# Designing a minibinder against a RelE/ParE family toxin

The target was a type II toxin-antitoxin system RelE/ParE family toxin from Pseudomonadaceae.

Target sequence: MSKSIRLRPEVEAELEAAIDWYEACAPGLGSDFIRAVEASLASIERNPEYYQIVFDTARRALLRRFPYALIYSIEPDAIVIVACLHTRQNPDRWQQRVE

Starting binder sequence: MKKKDKKKRKKKLKEVKEIKRFWEELTDLVDELEEVVMEASNKGDISAEDVEIAQDLFDEFYEIAGDFIITLEIFEKILEKLEEEE

Predicted starting complex, target first:
């Protein structure tokens, strides 16, 4: 069976910040960002082992239409999203979150 | 605002929308191609090495396209706002 997706607390804060920033740029752009995240989460859930490992056990799935990536790891009982960061951000910001 | 300036700004807005749509359509096509690669990988129809090469190319495209699409979204909204303030 497919594993449930869980978000680390850091990701919830990162998503909220990105959503707020895009909505401040233009009305509705924050909602577009949410939809892009949801589409990428669905793709990860369908094919969790497809995306490349980029550090230790962490894999990276890029969003469509936004310059952001979801970083995730597969655990025995869940797919855990460990970061949602701009593609040009330094990986140091999330690598310590990977066990 | 002079009529010539308003027409120039309106033409620029139309051009921005067209270029944005082009990049969005390209992104949709590349996403569809990646789904073909995902399916082939799941079936074992292509090597792991070839999947990795394809993934690197997809990722490079998504990074570039994402930057352009968002830049054009923001510019479109700026131009629309300027038209509303006349």
């Amino acid at each position: 069976m497919s594993k449930s997706i869980r978000l680390r607390p850091e990701v919830e804060a990162e998503l909220e910040a990105a959503i707020d920033w895009y909505e401040a740029c233009a009305p509705g752009l924050g909602s577009d960002f949410i939809r892009a995240v949801e589409a990428s989460l669905a793709s990860i859930e369908r094919n969790p082992e497809y995306y490349q490992i980029v550090f230790d056990t962490a894999r990276r799935a890029l969003l469509r239409r936004f310059p952001y990536a979801l970083i995730y790891s597969i655990e025995p009982d869940a797919i855990v999203i460990v970061a949602c960061l701009h593609t040009r951000q330094n990986p140091d910001r999330w690598q310590q979150r990977v066990e | 605002m002079k009529k010539k300036d308003k027409k120039k700004r309106k033409k620029k807005l139309k051009e921005v929308k067209e270029i944005k749509r082009f990049w969005e359509e390209l992104t949709d096509l590349v996403d569809e191609l990646e789904e073909v690669v995902m399916e082939a990988s799941n079936k074992g129809d292509i090597s792991a090495e070839d999947v990795e090469i394809a993934q690197d190319l997809f990722d490079e495209f998504y990074e570039i396209a994402g930057d352009f699409i968002i830049t054009l979204e923001i510019f479109e909204k700026i131009l629309e706002k300027l038209e509303e303030e006349e």

Every structure and outcome here was predicted by computation and judged at the binding interface, with nothing measured.

## Round 1: Ile70 to Trp

Ile70, on the binder's second helix, rested against target Tyr22, Leu29 and Phe66. If I had to sum up the prediction for Trp in a word, it'd be "worse". The indole met target Trp21, Tyr22 and Cys25 but left Leu29 and Phe66, suggesting it was too bulky for the original hydrophobic seat. The starting design remained the parent sequence.

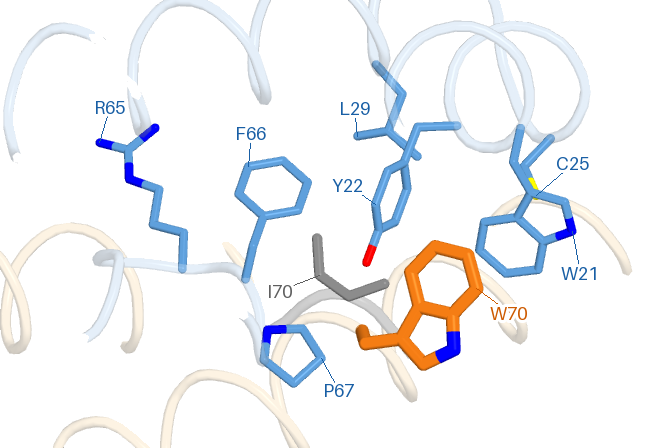
Ile70 to Trp near target Trp21, Tyr22, Cys25, Leu29 and Phe66, with the old side chain gray, the new one orange and target residues blue. The close-ups each come from a single predicted structure, whose polar contacts are dashed; the text goes by what most predictions agree on, which may be fewer bonds.

## Round 2: Glu34 to Lys, Glu52 to Asp, Glu73 to Phe, Ile74 to Val

Glu34, on the first helix, hydrogen-bonded to target Tyr50 and formed a salt bridge with Arg64. Binder Glu52 grazed target Gln52, while Glu73 touched target Leu29 and Ile74 touched Cys25. According to the structural model, these swaps greatly decreased binding. No reliable placement of the binder emerged. Lysine facing Arg64 could have been repulsive, but no single swap could be blamed, and all were dropped.

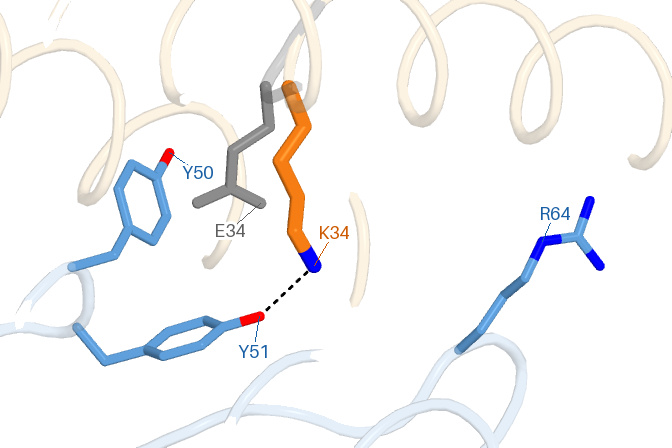
Glu34 to Lys, with target Tyr50, Tyr51 and Arg64.

## Round 3: Glu34 to Ala

This round changed only Glu34, the partner of target Tyr50 and Arg64. The complex was predicted to hold far less tightly than with the parent sequence. Alanine only brushed Tyr50, and binder Met38 and Tyr62 lost their contacts with target Tyr51 and Arg64, respectively. The carboxylate probably organized this whole patch, and Glu34 stayed.

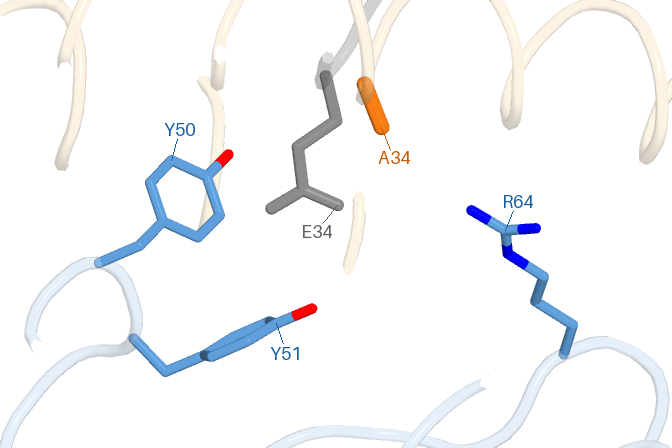
Glu34 to Ala, with target Tyr50, Tyr51 and Arg64.

## Round 4: Gly66 to Ile

Binder Gly66 lay in faint contact with the target loop of Arg65, Phe66 and Pro67. The Ile mutant was expected to bind far less avidly than the parent sequence. The model could not dock it with any certainty. Glycine likely let the helix approach the loop closely, leaving no room for a branched side chain, and it was retained.

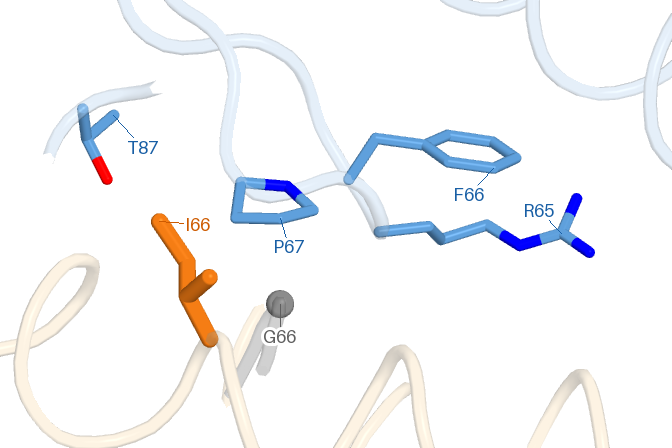
Gly66 to Ile, with target Arg65, Phe66, Pro67 and Thr87.

## Round 5: Glu24 to Ile, Tyr62 to Leu, Asp67 to Ile, Lys77 to Gln

Glu24 lay against target Arg65, and Lys77 against target Ala26. Tyr62 touched target Leu62 and hydrogen-bonded to Arg64, while Asp67 paired with target Arg88. In a word, the forecast was "worse". Ile24 and Gln77 kept the old partners, but binder Leu62 reached only target Leu62, and Ile67 touched Pro67 and Arg88 without a salt bridge. Glu34's bridge also disappeared. Losing polar partners for the target's arginines plausibly hurt, and the set was discarded.

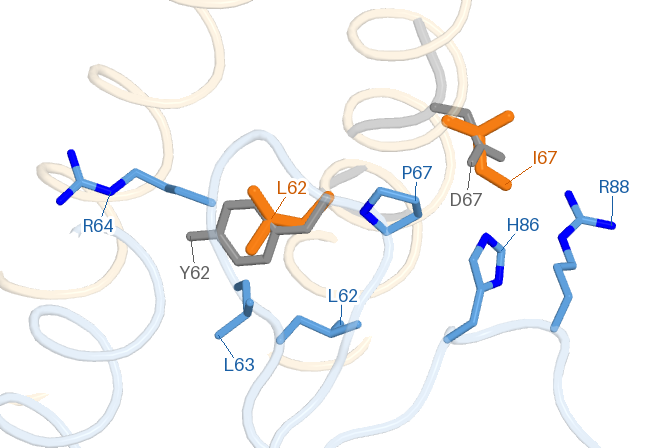
Tyr62 to Leu and Asp67 to Ile, with target Leu62, Arg64, Pro67 and Arg88.

## Round 6: Glu24 to Asp, Met38 to Leu, Ile69 to Trp, Ile74 to Val

Glu24 and Ile69 both leaned on target Arg65, Met38 on target Tyr50 and Tyr51, and Ile74 on target Cys25. The structural model indicated decreased binding. Asp24 gained a salt bridge to Arg65 and Trp69 stayed against it, but Leu38 traded Tyr51 for Asn47 and Val74 lost steady contact. Binder Tyr62 also lost its hydrogen bond. These losses may have outweighed the new bridge, and none of the swaps was kept.

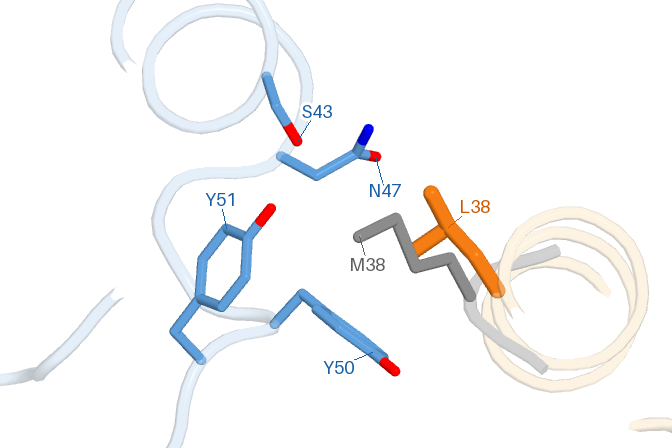
Met38 to Leu, with target Ser43, Asn47, Tyr50 and Tyr51.

## Round 7: Ile70 to Val

Ile70 was still seated among target Tyr22, Leu29 and Phe66. The complex with the Val variant was modelled as tighter than with the parent sequence. Valine kept both aromatic partners and gave up Leu29, so added contact did not explain the gain. Given the Trp result, a compact side chain may simply have fitted better. Val70 entered the parent sequence.

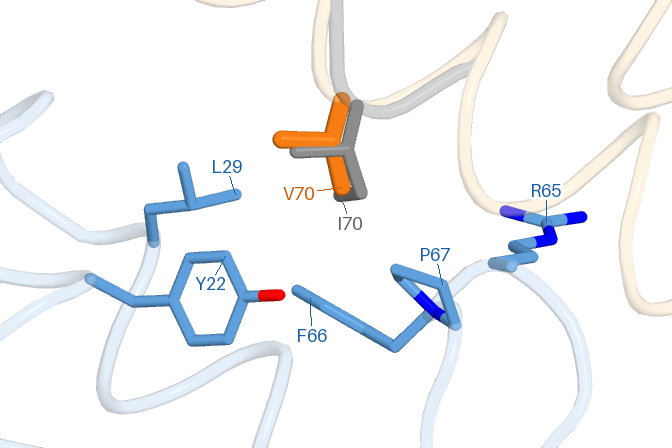
Ile70 to Val, with target Tyr22, Leu29 and Phe66.

## Round 8: Asp31 to Glu

Asp31, on the first helix, lay against target Arg64 in a salt bridge. The Glu mutant was predicted to bind less avidly than the parent sequence. The bridge survived and binder Ile74 gained target Leu29, but binder Glu35 lost its bridge to Arg46 and Tyr62 its hydrogen bond to Arg64. The extra methylene may have unsettled the neighboring geometry, and Asp31 stayed.

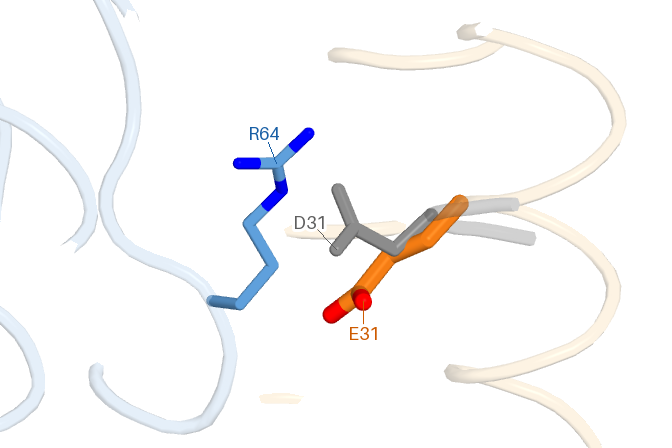
Asp31 to Glu, with target Arg64.

## Round 9: Glu15 to Lys, Glu60 to Ser, Asp67 to Glu, Lys77 to His

Glu15 and Glu60 had no lasting contact with the target. Asp67 touched target Pro67 and bridged to Arg88, and Lys77 touched target Ala26. My one-word summary of the prediction would be "better".

Glu67 kept its partners and added a hydrogen bond to target His86, while His77 covered both Ala26 and Pro27. Lys15 and Ser60 remained out of contact. Elsewhere, binder Glu24 gained a bridge to target Arg65, and Glu35's bridge to Arg46 was absent. The added contacts at 67 and 77 were plausible contributors, though neither was tested alone. All four swaps were carried forward.

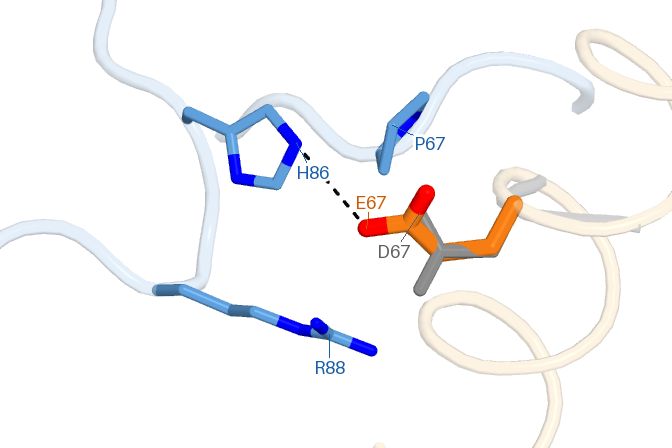
Asp67 to Glu, with target Pro67, His86 and Arg88.

## Round 10: Glu73 to Lys

Binder Glu73 rested on target Leu29, close to the like charge of target Asp32. According to the structural model, Lys increased binding. It kept the Leu29 contact and formed a salt bridge with Asp32, while binder Ile74 also reached Leu29. Turning repulsion into attraction was the likely reason, and Lys73 joined the parent sequence.

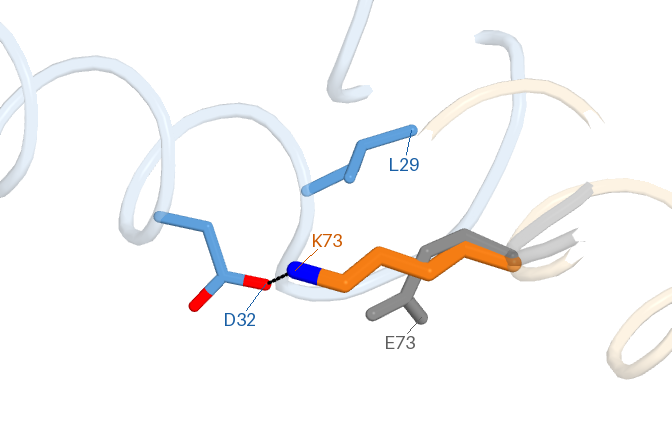
Glu73 to Lys, with target Leu29 and Asp32.

## Round 11: Lys20 to Arg

Lys20, on the binder's first helix, made no steady contact with the target. The Arg variant's complex was computed to be about as tight as that of the parent sequence. Arginine found no partner either, as might be expected away from the interface, although binder Glu24 lost its bridge to target Arg65. The swap was not adopted.

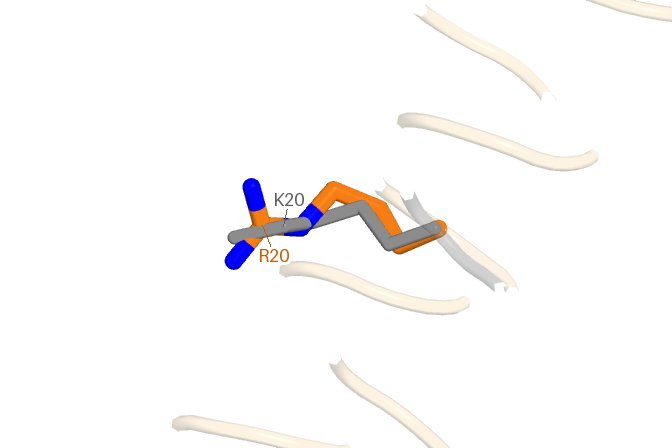
Lys20 to Arg, with no target residue near enough to be drawn.

## Round 12: Ile69 to Met

Binder Ile69 lay along target Arg65. The Met mutant was expected to bind less avidly than the parent sequence. Methionine kept that contact, while binder Glu63 exchanged its hydrogen bond to target Thr87 for a bridge to Arg60 and contact with Leu62. The contacts did not clearly explain the decline. Ile69 was retained.

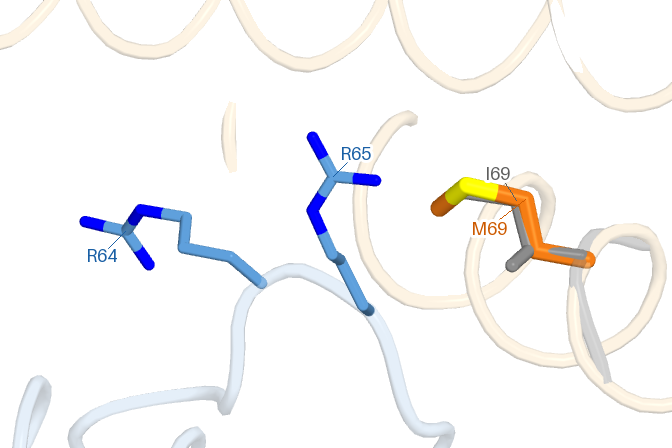
Ile69 to Met, with target Arg64 and Arg65.

## Round 13: Asn42 to Leu, Glu63 to Leu, Gly66 to Glu, Glu67 to Val

Asn42 hydrogen-bonded to target Asn47, and Glu63 to target Thr87. Gly66 skimmed the target's Arg65 loop, and Glu67 engaged target Pro67, His86 and Arg88. Summed up briefly, the prediction was "far worse". No dependable binding arrangement was found. Crowding at 66 would fit the Ile result, but stripping away the polar groups could also have mattered. The parent sequence stood.

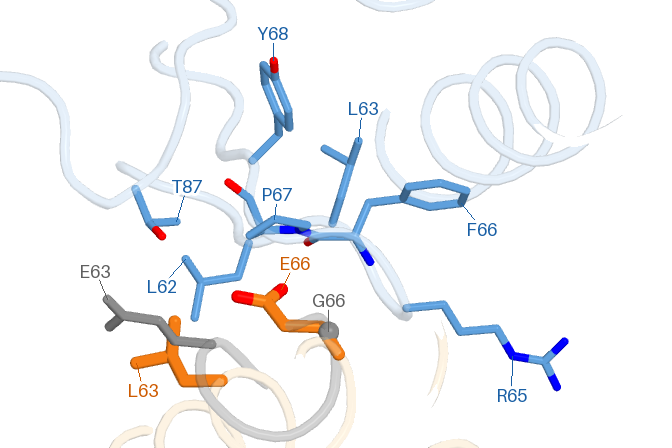
Gly66 to Glu and Glu63 to Leu, with target Leu62, Arg65, Phe66, Pro67 and Thr87.

## Round 14: Glu52 to Lys

Glu52, on the binder's second helix, only grazed target Gln52. The structural model suggested that Lys left binding essentially unaffected. It formed a hydrogen bond to Gln52, but such a bond at the interface's edge may be worth little more than one to water. Glu52 stayed.

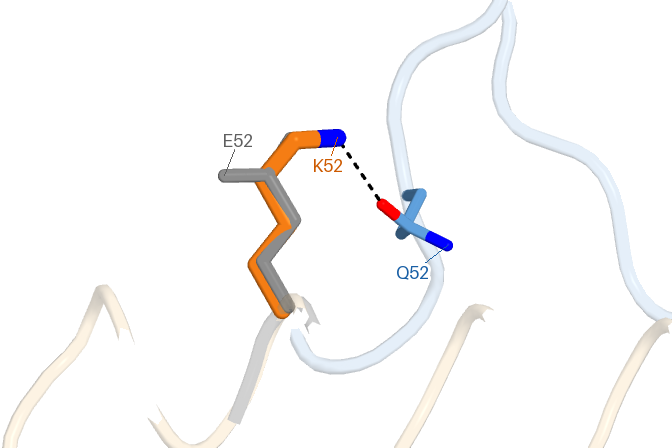
Glu52 to Lys, with target Gln52.

## Round 15: Glu34 to Gln, Glu35 to Asp, Glu52 to Lys, Ile69 to Val

Glu34 held target Tyr50 and Arg64, and Glu35 bridged to target Arg46, a contact that varied between models. Glu52 brushed target Gln52, and Ile69 touched target Arg65. This complex was predicted to be looser than that of the parent sequence.

Gln34 kept Tyr50 but lost the salt bridge, and Asp35 fell out of contact. Lys52 again bonded to Gln52, Val69 still touched Arg65, and binder Tyr62 and Glu63 lost hydrogen bonds. Since Lys52 alone had been neutral, suspicion fell on the other swaps, especially those that broke salt bridges. The set was dropped.

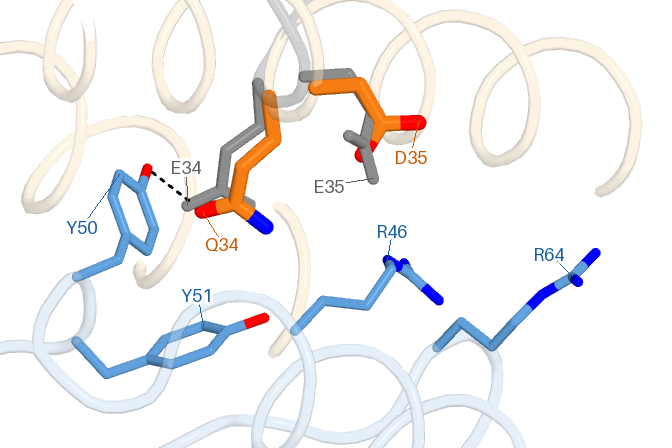
Glu34 to Gln and Glu35 to Asp, with target Arg46, Tyr50 and Arg64.

## Round 16: Lys20 to Arg, Glu24 to Asp, Glu34 to Asp, Asn42 to Arg

Lys20 had no target partner, Glu24 bridged to target Arg65, Glu34 engaged target Tyr50 and Arg64, and Asn42 bonded to target Asn47. The mutant was expected to bind much as the parent sequence did. Arg20 stayed clear, both aspartates kept their salt bridges, and the hydrogen bonds to Tyr50 and Asn47 survived. Beside the Ala, Lys and Gln variants, this suggested that charge mattered more than length at 34. The parent sequence was unchanged.

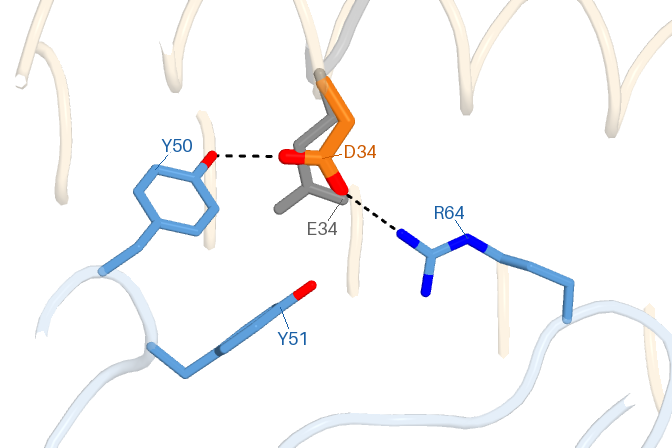
Glu34 to Asp, with target Tyr50, Tyr51 and Arg64.

## Round 17: Asp56 to Asn

Binder Asp56 hydrogen-bonded to target Gln52. In a word, I'd call the prediction for Asn "neutral". The amide preserved the bond, so this uncharged partner apparently did not require an acid. Asp56 was left in place.

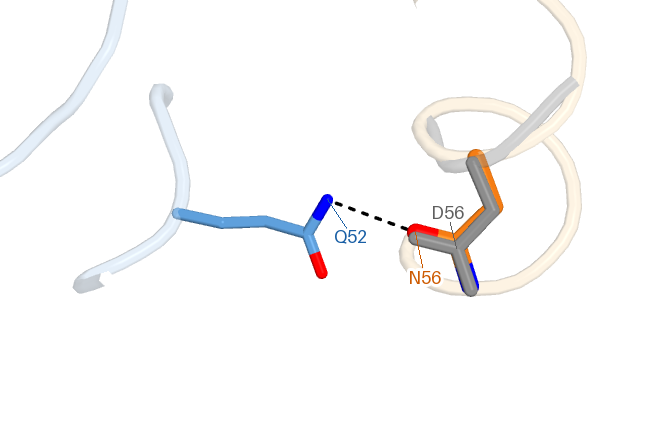
Asp56 to Asn, with target Gln52.

## Round 18: Met38 to Phe

Met38, on the first helix, nestled against target Tyr50 and Tyr51. According to the structural model, Phe decreased binding. The ring touched Arg46, Asn47 and Tyr50 but missed Tyr51, as Leu had. Methionine's slender, flexible chain probably suited the tyrosine pair better, and it stayed.

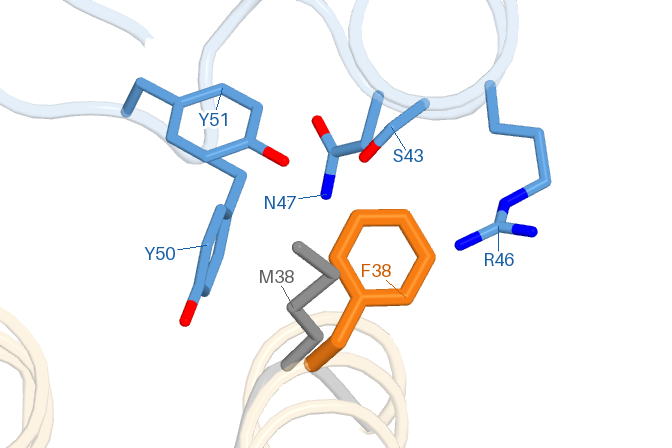
Met38 to Phe, with target Arg46, Asn47, Tyr50 and Tyr51.

## Round 19: Gln55 to Tyr

Binder Gln55 hydrogen-bonded to the backbone of target Tyr50 and lay against Tyr50 and Gln52. The complex with the Tyr variant was modelled as less tight than with the parent sequence. Tyrosine added contact with Tyr51 and bonded to the backbone of Arg60 instead, while binder Asp56 lost its bond to Gln52. The broader contact apparently did not repay the original hydrogen bonds, and Gln55 was kept.

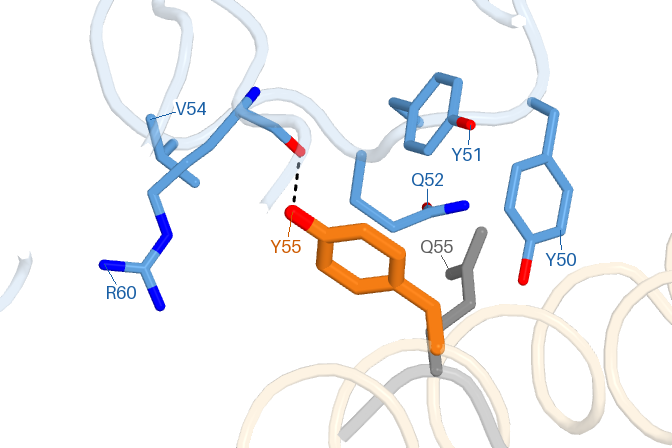
Gln55 to Tyr, with target Tyr50, Tyr51, Gln52 and Arg60.

## The final design

The best design came from round 10 and carried Glu15 to Lys, Glu60 to Ser, Asp67 to Glu, Ile70 to Val, Glu73 to Lys and Lys77 to His. It was predicted to bind far better than the starting design, with a confidently modelled interface.

Final binder sequence: MKKKDKKKRKKKLKKVKEIKRFWEELTDLVDELEEVVMEASNKGDISAEDVEIAQDLFDSFYEIAGEFIVTLKIFEHILEKLEEEE

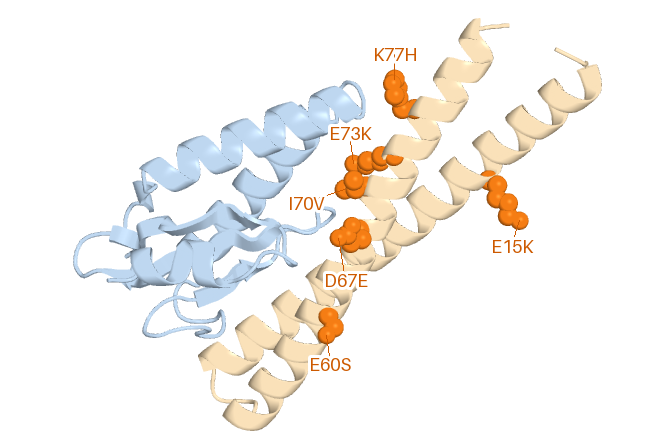
The whole final complex, with the target pale blue, the binder pale orange and side chains that differ from the start as orange spheres.

## What this target wants from a binder

The predictions favored acids facing the target's arginines: binder positions 24 and 28 at Arg65, 31 and 34 at Arg64, 35 at Arg46, 59 at Arg60 and 67 at Arg88. The evidence was strongest for a carboxylate at 34, while 31 preferred Asp to Glu. Opposite target Asp32 the preference reversed, favoring Lys at 73.

The favored nonpolar contacts were modest in size: Val70 against target Tyr22 and Phe66, Met38 against Tyr50 and Tyr51, and Ile69 along Arg65. Gly66 appeared to need to stay tiny. The best models also kept the hydrogen bonds of binder Gln55 and Tyr62, with Ile74 and His77 covering the target from Cys25 to Leu29, though only Gln55 was tested alone.

The tested swaps at 20, 52 and 56 made little predicted difference. The predictions argued against bulk at 66, aromatic rings at 38, 55 and 70, and removing the charge at 34.